Student: A tryptophan sits in a loop of this target, a DUF1922 domain-containing protein from a Candidatus Bathyarchaeota archaeon, and both chains of an antibody Fv reach it.

The target is: MFELASFYDVVCPHCGRIYKWCKYDLPIDKCENCGNKLAHEEDGELVWKEDVLVFGVWSNSAQVREVSERIRRKFEHKED

The starting Fv is: VH: EVQLQQSGPELVKPGASVKISCKASGYTRKYYFMNWMKQSPEKSLEWIGEIEMEDGETTDNQKFKAKATLTVDKSSSTAYMQLKSLTSEDSAVYYCARHPLEYWGQGTSVTVSS VL: DIVLTQSPASLAVSLGQRATISCRASESLEDDGINYLQWYQQKPGQPPKVLIYAGSKLVSGVPARFSGSGSGTDFSLNIHPVEEDDIAMYFCQQGVNLTATFGGGTKLEIK

Here is the predicted structure of the unmutated complex.
């Protein structure tokens, strides 16, 4: 599978934290906001977990923020 | 390999509805979006809307909100677009396309005959 | 909605020469240092194929004779040298807001 772009925006599926300008082949291991894993090891290489949302830079920038907000609201509502 | 397979051509009468499918294969991410575009003869592409394949939430172009309804069957990785109250203005080729690595389906021709 | 105005609507260029296609946006396509402007090529009977993203970045596998330039509201696609395989429609597309929009298209022909 060929990558179409060199950089991506990534949204943590657990808390909605946005990471701008990520490289597809250099995953972030853990979300700095919530501590959950964003990557796992496959065949000796670190890869993005399948539940991590990855937006190409031609993706809608407002969409990235909207998705982040939606996840953030769910995260904040998980308080006991 | 990511592939998007759309349903076949539709010949329909004015006032009818049609439901177009777009089946995704070869994609493993939990969250991804399916976009829908309309291309009329000699017109530019128009974005209809998008649907998040995991939770079914949509973002719709206001122009198409009354015309098109987007749904998803997560278990089969299939997105659907239903077009209602068809007129000759709805005759077009309709495409699905996936984010973030923008793969396009082959297109579905809809012809509304009067 | 952001309106994208392409010019010219059609263009005839001799083989080996330069083709230049313009896309002007009704408002800035820049957000957080990124220009959310793509260029697509579409041949008859086929879906569009992305050539350029972020205004100027070449998609992997696209020939280097394609290039994009510009920022903010004014963008250009250049093809140099033009080859027979480049006969197609070309569209710009913006992704800076929720309602994605496309330019009206430019038909490239060989003189």
């Amino acid at each position: 599978m060929f990558e179409l772009a060199s950089f991506y925006d990534v949204v943590c599926p657990h808390c909605g934290r946005i990471y701008k300008w990520c490289k597809y082949d250099l995953p972030i291991d853990k979300c700095e906001n919530c501590g959950n894993k964003l990557a796992h090891e496959e065949d000796g290489e670190l890869v993005w977990k399948e539940d991590v949302l990855v937006f190409g830079v031609w993706s809608n920038s407002a969409q990235v923020r909207e998705v982040s907000e939606r996840i953030r609201r769910k995260f904040e509502h998980k308080e006991d | 390999e990511v592939q998007l397979q759309q349903s076949g051509p539709e010949l329909v009468k004015p006032g009818a509805s049609v439901k177009i499918s777009c089946k995704a294969s070869g994609y493993t991410r939990k969250y991804y979006f399916m976009n829908w575009m309309k291309q009329s003869p000699e017109k530019s592409l128009e974005w209809i809307g998008e649907i998040e394949m995991e939770d079914g939430e949509t973002t719709d172009n206001q122009k198409f909100k009354a015309k098109a309804t987007l749904t998803v069957d997560k278990s089969s990785s299939t997105a659907y677009m239903q077009l209602k109250s068809l007129t000759s203005e709805d005759s077009a080729v309709y495409y699905c396309a996936r984010h973030p690595l923008e793969y396009w389906g082959q297109g579905t021709s809809v012809t509304v005959s009067s | 909605d952001i309106v994208l105005t392409q010019s010219p609507a059609s263009l005839a260029v001799s083989l080996g020469q330069r083709a230049t296609i313009s896309c002007r946006a009704s408002e800035s396509l820049e957000d957080d240092g990124i220009n959310y402007l793509q260029w697509y090529q579409q041949k008859p009977g086929q879906p569009p194929k992305v050539l350029i993203y972020a205004g100027s970045k070449l998609v992997s596998g696209v020939p280097a004779r394609f290039s994009g330039s510009g920022s903010g509201t004014d963008f250009s696609l250049n093809i140099h040298p033009v080859e027979e395989d480049d006969i197609a429609m070309y569209f710009c597309q913006q992704g800076v807001n929720l309602t994605a929009t496309f330019g009206g298209g430019t038909k490239l022909e060989i003189k």

Tutor: That is Trp58. All structures and binding effects here come from computation, not laboratory measurement. Numbering is sequential along each chain; antibody residues carry VH or VL, and unlabelled residues are the target's.

Student: VL Asp31 hydrogen-bonds to Ser61 and forms a salt bridge with Arg65. Which way does affinity move with VL D31E?

Tutor: Nowhere much, by prediction. Glutamate keeps both bonds, so either acid seems to fit. The parent sequence, our best so far, stays.

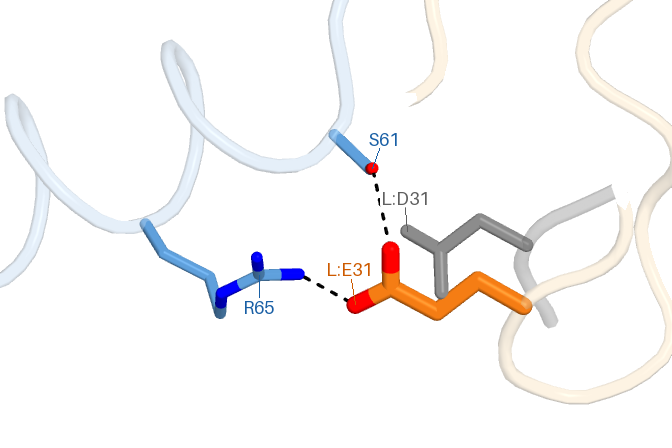
VL D31E beside Ser61 and Arg65, with the old side chain gray, the new orange and target residues blue. In every panel, a dashed line is a polar contact in that particular model; only those that persist from model to model count as bonds in the text.

Student: VH Asp55 grazes Arg70, and VH Pro100 rests on Val54 and Phe55. Would VH D55M+P100M bind more strongly or weakly?

Tutor: Neither; predicted binding is comparable, so both are dropped. VH Met55 finds no steady partner, while VH Met100 reaches Tyr8, Phe55, Gly56 and Trp58. More contact need not mean improvement.

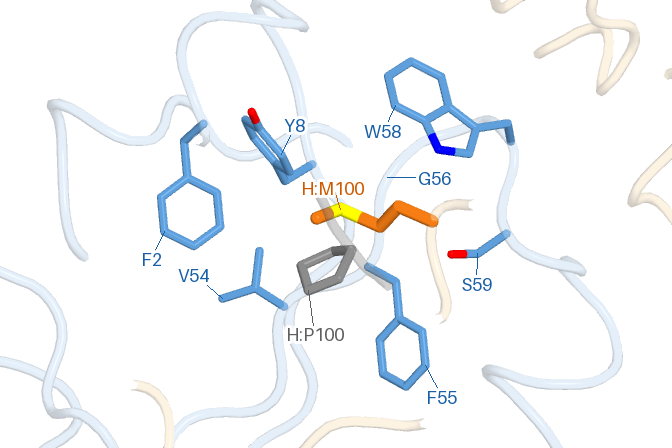
VH P100M near Tyr8, Phe55 and Trp58.

Student: VH His99 brushes Trp58 and Ser59. True or false: VH H99S boosts affinity.

Tutor: False; computed affinity stays level, and histidine remains. Serine lies against Trp58, suggesting the ring is dispensable.

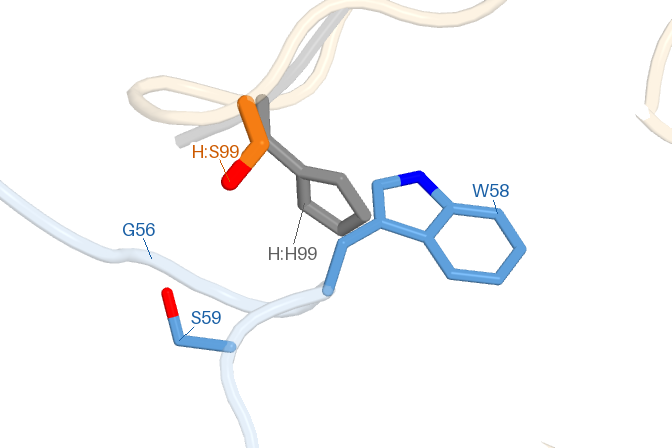
VH H99S beside Trp58 and Ser59.

Student: VL Asn97 hydrogen-bonds through its backbone to Asn60. Does VL N97W weaken binding?

Tutor: Yes, in the prediction, so it is discarded. No reliable pose emerges; tryptophan may be too bulky here.

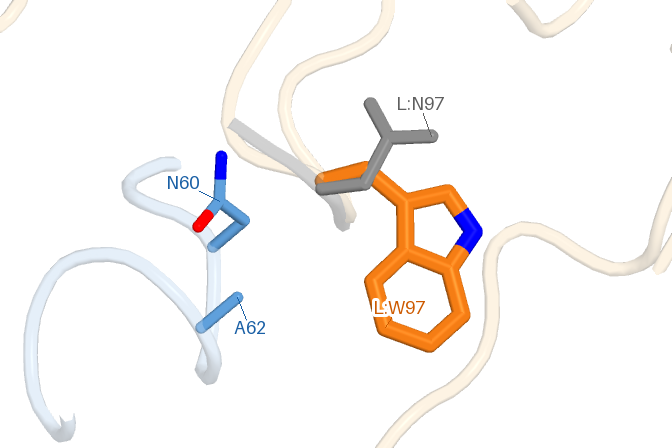
VL N97W near Asn60 and Ala62.

Student: VH Arg29 hydrogen-bonds to Tyr24 and the Lys49 backbone; VL Tyr36 covers Val57, Trp58 and Ser59. Where does VH R29E + VL Y36L take affinity?

Tutor: Downward, as modelled, and we keep neither. The pose becomes uncertain. Reversing the charge or losing the ring could be responsible; this trial cannot separate them.

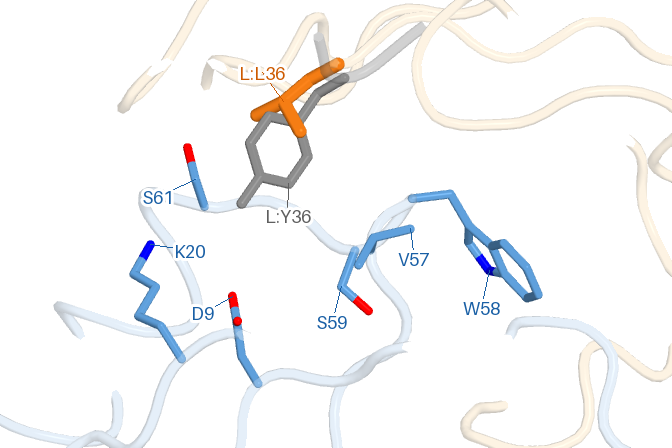
VL Y36L, laid onto the parent's pose, near Val57, Trp58 and Ser59.

Student: VH Thr59 only skims Glu66. Is VH T59I stronger or weaker?

Tutor: Predicted stronger, and it joins the parent sequence. Isoleucine sits against Gln63 and Glu66, probably covering the carbon portions of these helix side chains better.

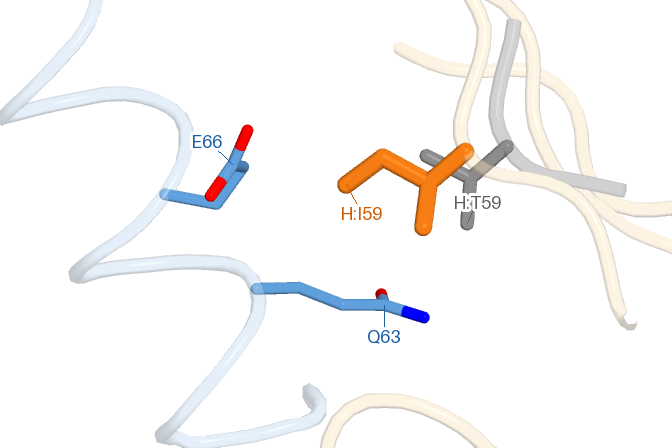
VH T59I beside Gln63 and Glu66.

Student: The VL Val96 backbone hydrogen-bonds to Ser61. True or false: VL V96S raises affinity.

Tutor: False; predicted affinity falls, so valine stays. The bond survives, though contacts elsewhere with Leu53 and Leu4 disappear. Valine may support the loop's shape, but the local contacts leave this unexplained.

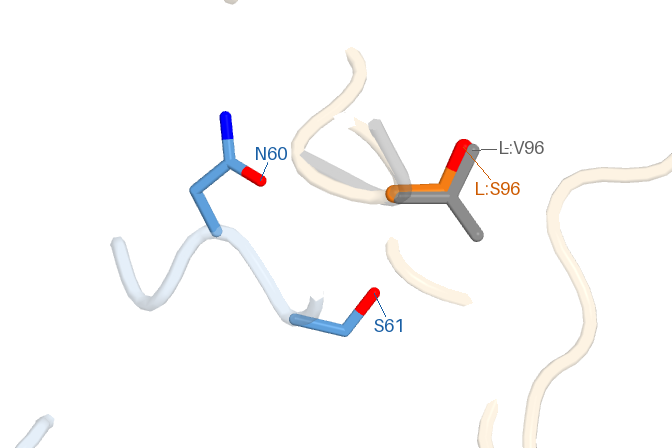
VL V96S near Asn60 and Ser61.

Student: VH Leu101 has only a glancing contact with Trp58. Would VH L101R make a weaker binder?

Tutor: Yes, it is predicted weaker and set aside. No trustworthy pose forms; perhaps a long, charged side chain fits poorly here.

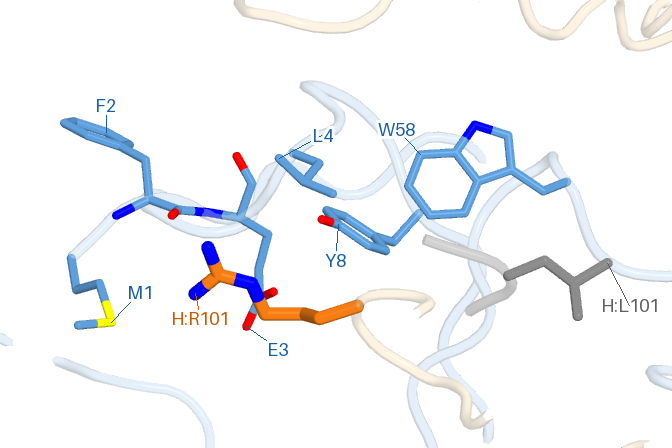
VH L101R, laid onto the parent's pose, near Phe2, Tyr8 and Trp58.

Student: VH Glu57 lies against Arg70. What does VH E57R do to affinity?

Tutor: Computed affinity stays put, and so does glutamate. Arginine still touches Arg70, despite bringing like charge close to it and Lys74. Solvent may soften the repulsion.

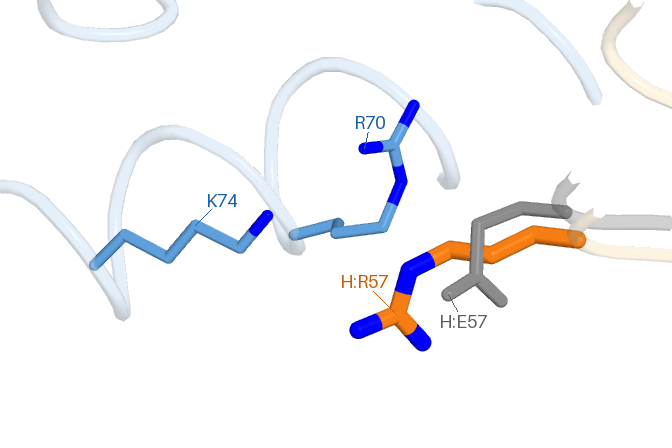
VH E57R beside Arg70 and Lys74.

Student: In the current parent, VH His99 leans on Ser59. Stronger or weaker with VH H99N?

Tutor: Stronger, by prediction, and we carry it forward. Asparagine meets Phe55, and VL Ala54 gains Trp21. Since serine made no difference, the amide's reach and hydrogen bonding probably matter more than smallness alone.

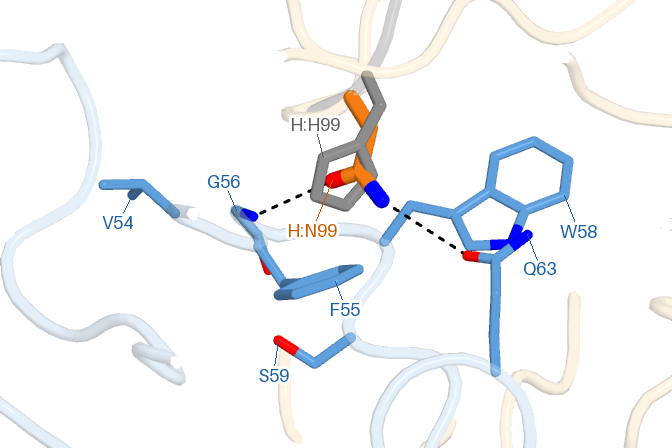
VH H99N near Phe55, Gly56 and Trp58.

Student: VH Glu50 presses against Gln63. True or false: VH E50V improves affinity.

Tutor: True, modelled affinity rises, giving a new parent sequence. Valine hardly reaches Gln63, but VH Glu57 gains a salt bridge with Lys74 and VH Trp104 meets Trp58. Removing a partly buried charge may let the surfaces settle together.

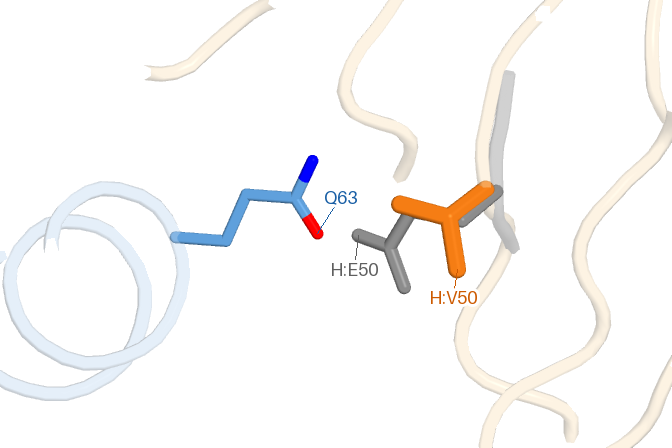
VH E50V beside Gln63.

Student: VH Pro100 still rests on Val54. Is VH P100A a weaker binder?

Tutor: Yes, as predicted; proline stays. Alanine contacts Trp58 and Ser59 instead, while VH Asn99 loses a hydrogen bond to the Gly56 backbone and VH Trp104 leaves Trp58. Methionine was tolerated in the earlier pair, so lost nonpolar bulk is a likelier cause than lost rigidity alone.

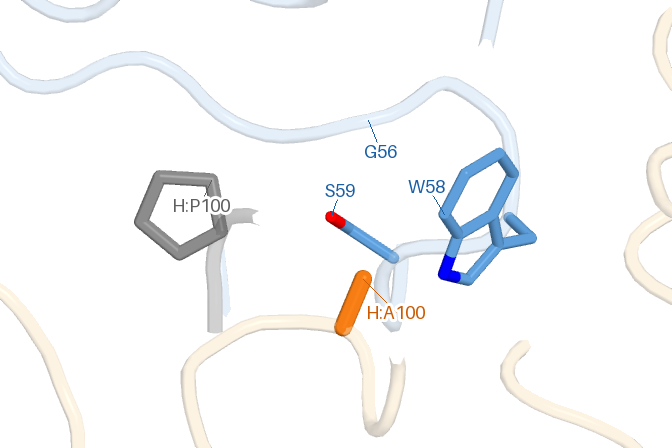
VH P100A, with the parent laid onto the new pose, near Gly56, Trp58 and Ser59.

Student: VH Leu101 now touches Glu3 and Tyr8, and VL Asp32 forms a salt bridge with Lys20. Which direction does affinity take with VH L101H + VL D32E?

Tutor: Upward in the prediction, and both are kept. Histidine meets Tyr8 and Tyr24; glutamate touches Lys20 without the salt bridge. A compact ring may suit those aromatics better than arginine did, but neither mutation can be credited alone.

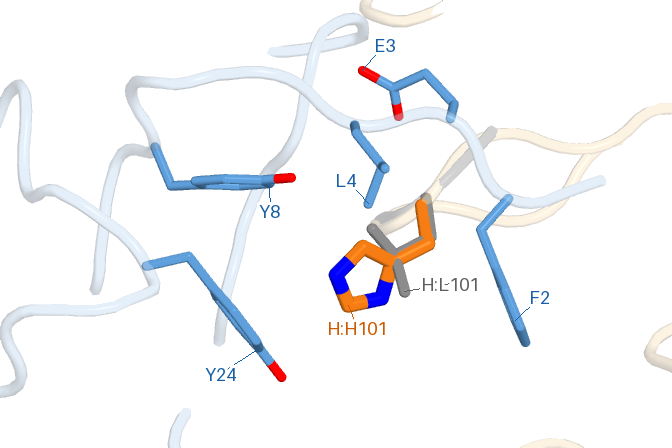
VH L101H near Tyr8 and Tyr24.

Student: VH Tyr31 lies on Asp51 and Leu53, bonding backbone to backbone with Glu50. Is VH Y31R stronger or weaker?

Tutor: Predicted stronger, so it enters the parent sequence. Arginine keeps the same contacts, which leaves the gain unexplained, though its charge may complement the acidic Glu50 and Asp51.

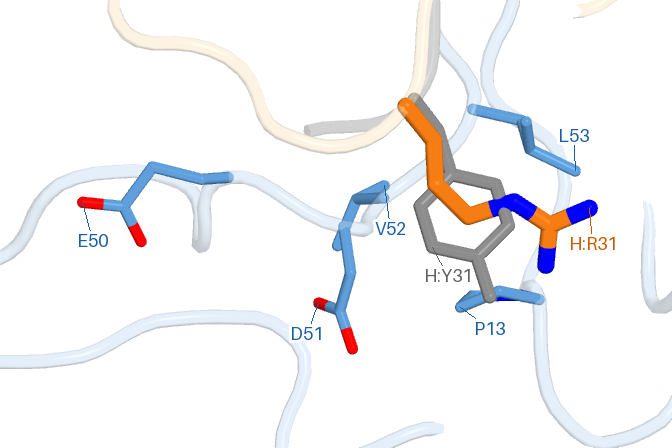
VH Y31R beside Glu50, Asp51 and Leu53.

Student: VH Arg29 now hydrogen-bonds to the Lys49 and Val52 backbones and touches Glu50. True or false: VH R29L boosts affinity.

Tutor: False; computed affinity drops, and arginine stays. Leucine contacts Phe2 instead, and VH Arg31 loses its backbone bond to Glu50. Arginine probably anchors this loop with hydrogen bonds that neither leucine nor the earlier glutamate can donate.

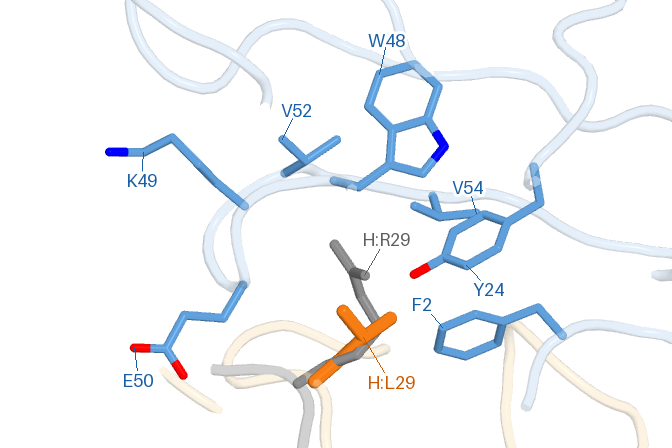
VH R29L near Phe2, Lys49, Glu50 and Val52.

Student: Which design is best overall?

Tutor: VH Y31R+E50V+T59I+H99N+L101H with VL D32E. It is predicted to bind far better than the start, with a confidently modelled interface.

Its sequence is: VH: EVQLQQSGPELVKPGASVKISCKASGYTRKRYFMNWMKQSPEKSLEWIGVIEMEDGETIDNQKFKAKATLTVDKSSSTAYMQLKSLTSEDSAVYYCARNPHEYWGQGTSVTVSS VL: DIVLTQSPASLAVSLGQRATISCRASESLEDEGINYLQWYQQKPGQPPKVLIYAGSKLVSGVPARFSGSGSGTDFSLNIHPVEEDDIAMYFCQQGVNLTATFGGGTKLEIK

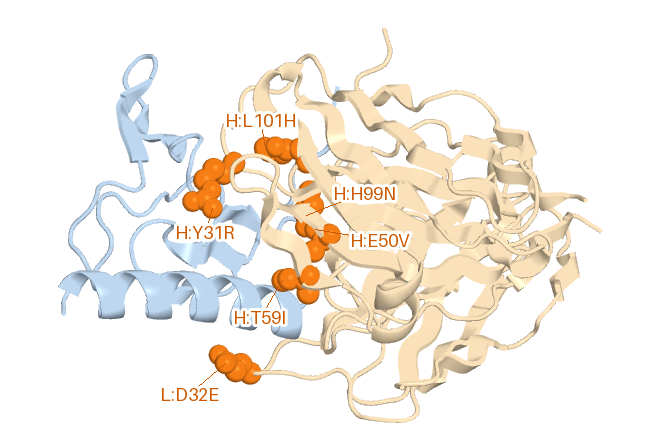
The final complex, target pale blue and binder pale orange, with side chains that differ from the start as orange spheres.

Student: So what does this target want?

Tutor: The predictions favor enclosing Trp58 with VH Asn35, Met37, Asn99 and Trp104 and VL Gln93, while the amide at VH 99 bonds to the loop's backbone. They favor arginines at VH 29 and 31 by the acidic Glu50–Asp51 loop, and nonpolar side chains at VH 50 and 59 by Gln63 and at VH 100 on Val54.

VL Tyr36 and Tyr53 supply further packing and hydrogen bonds. Either acid serves at VL 31 facing Arg65, and VH 57 tolerates either charge. Histidine at VH 101 is supported only together with glutamate at VL 32.

The predictions argue against replacing VH Arg29 with leucine, shrinking VH Pro100 to alanine, or placing arginine at VH 101, serine at VL 96 or tryptophan at VL 97.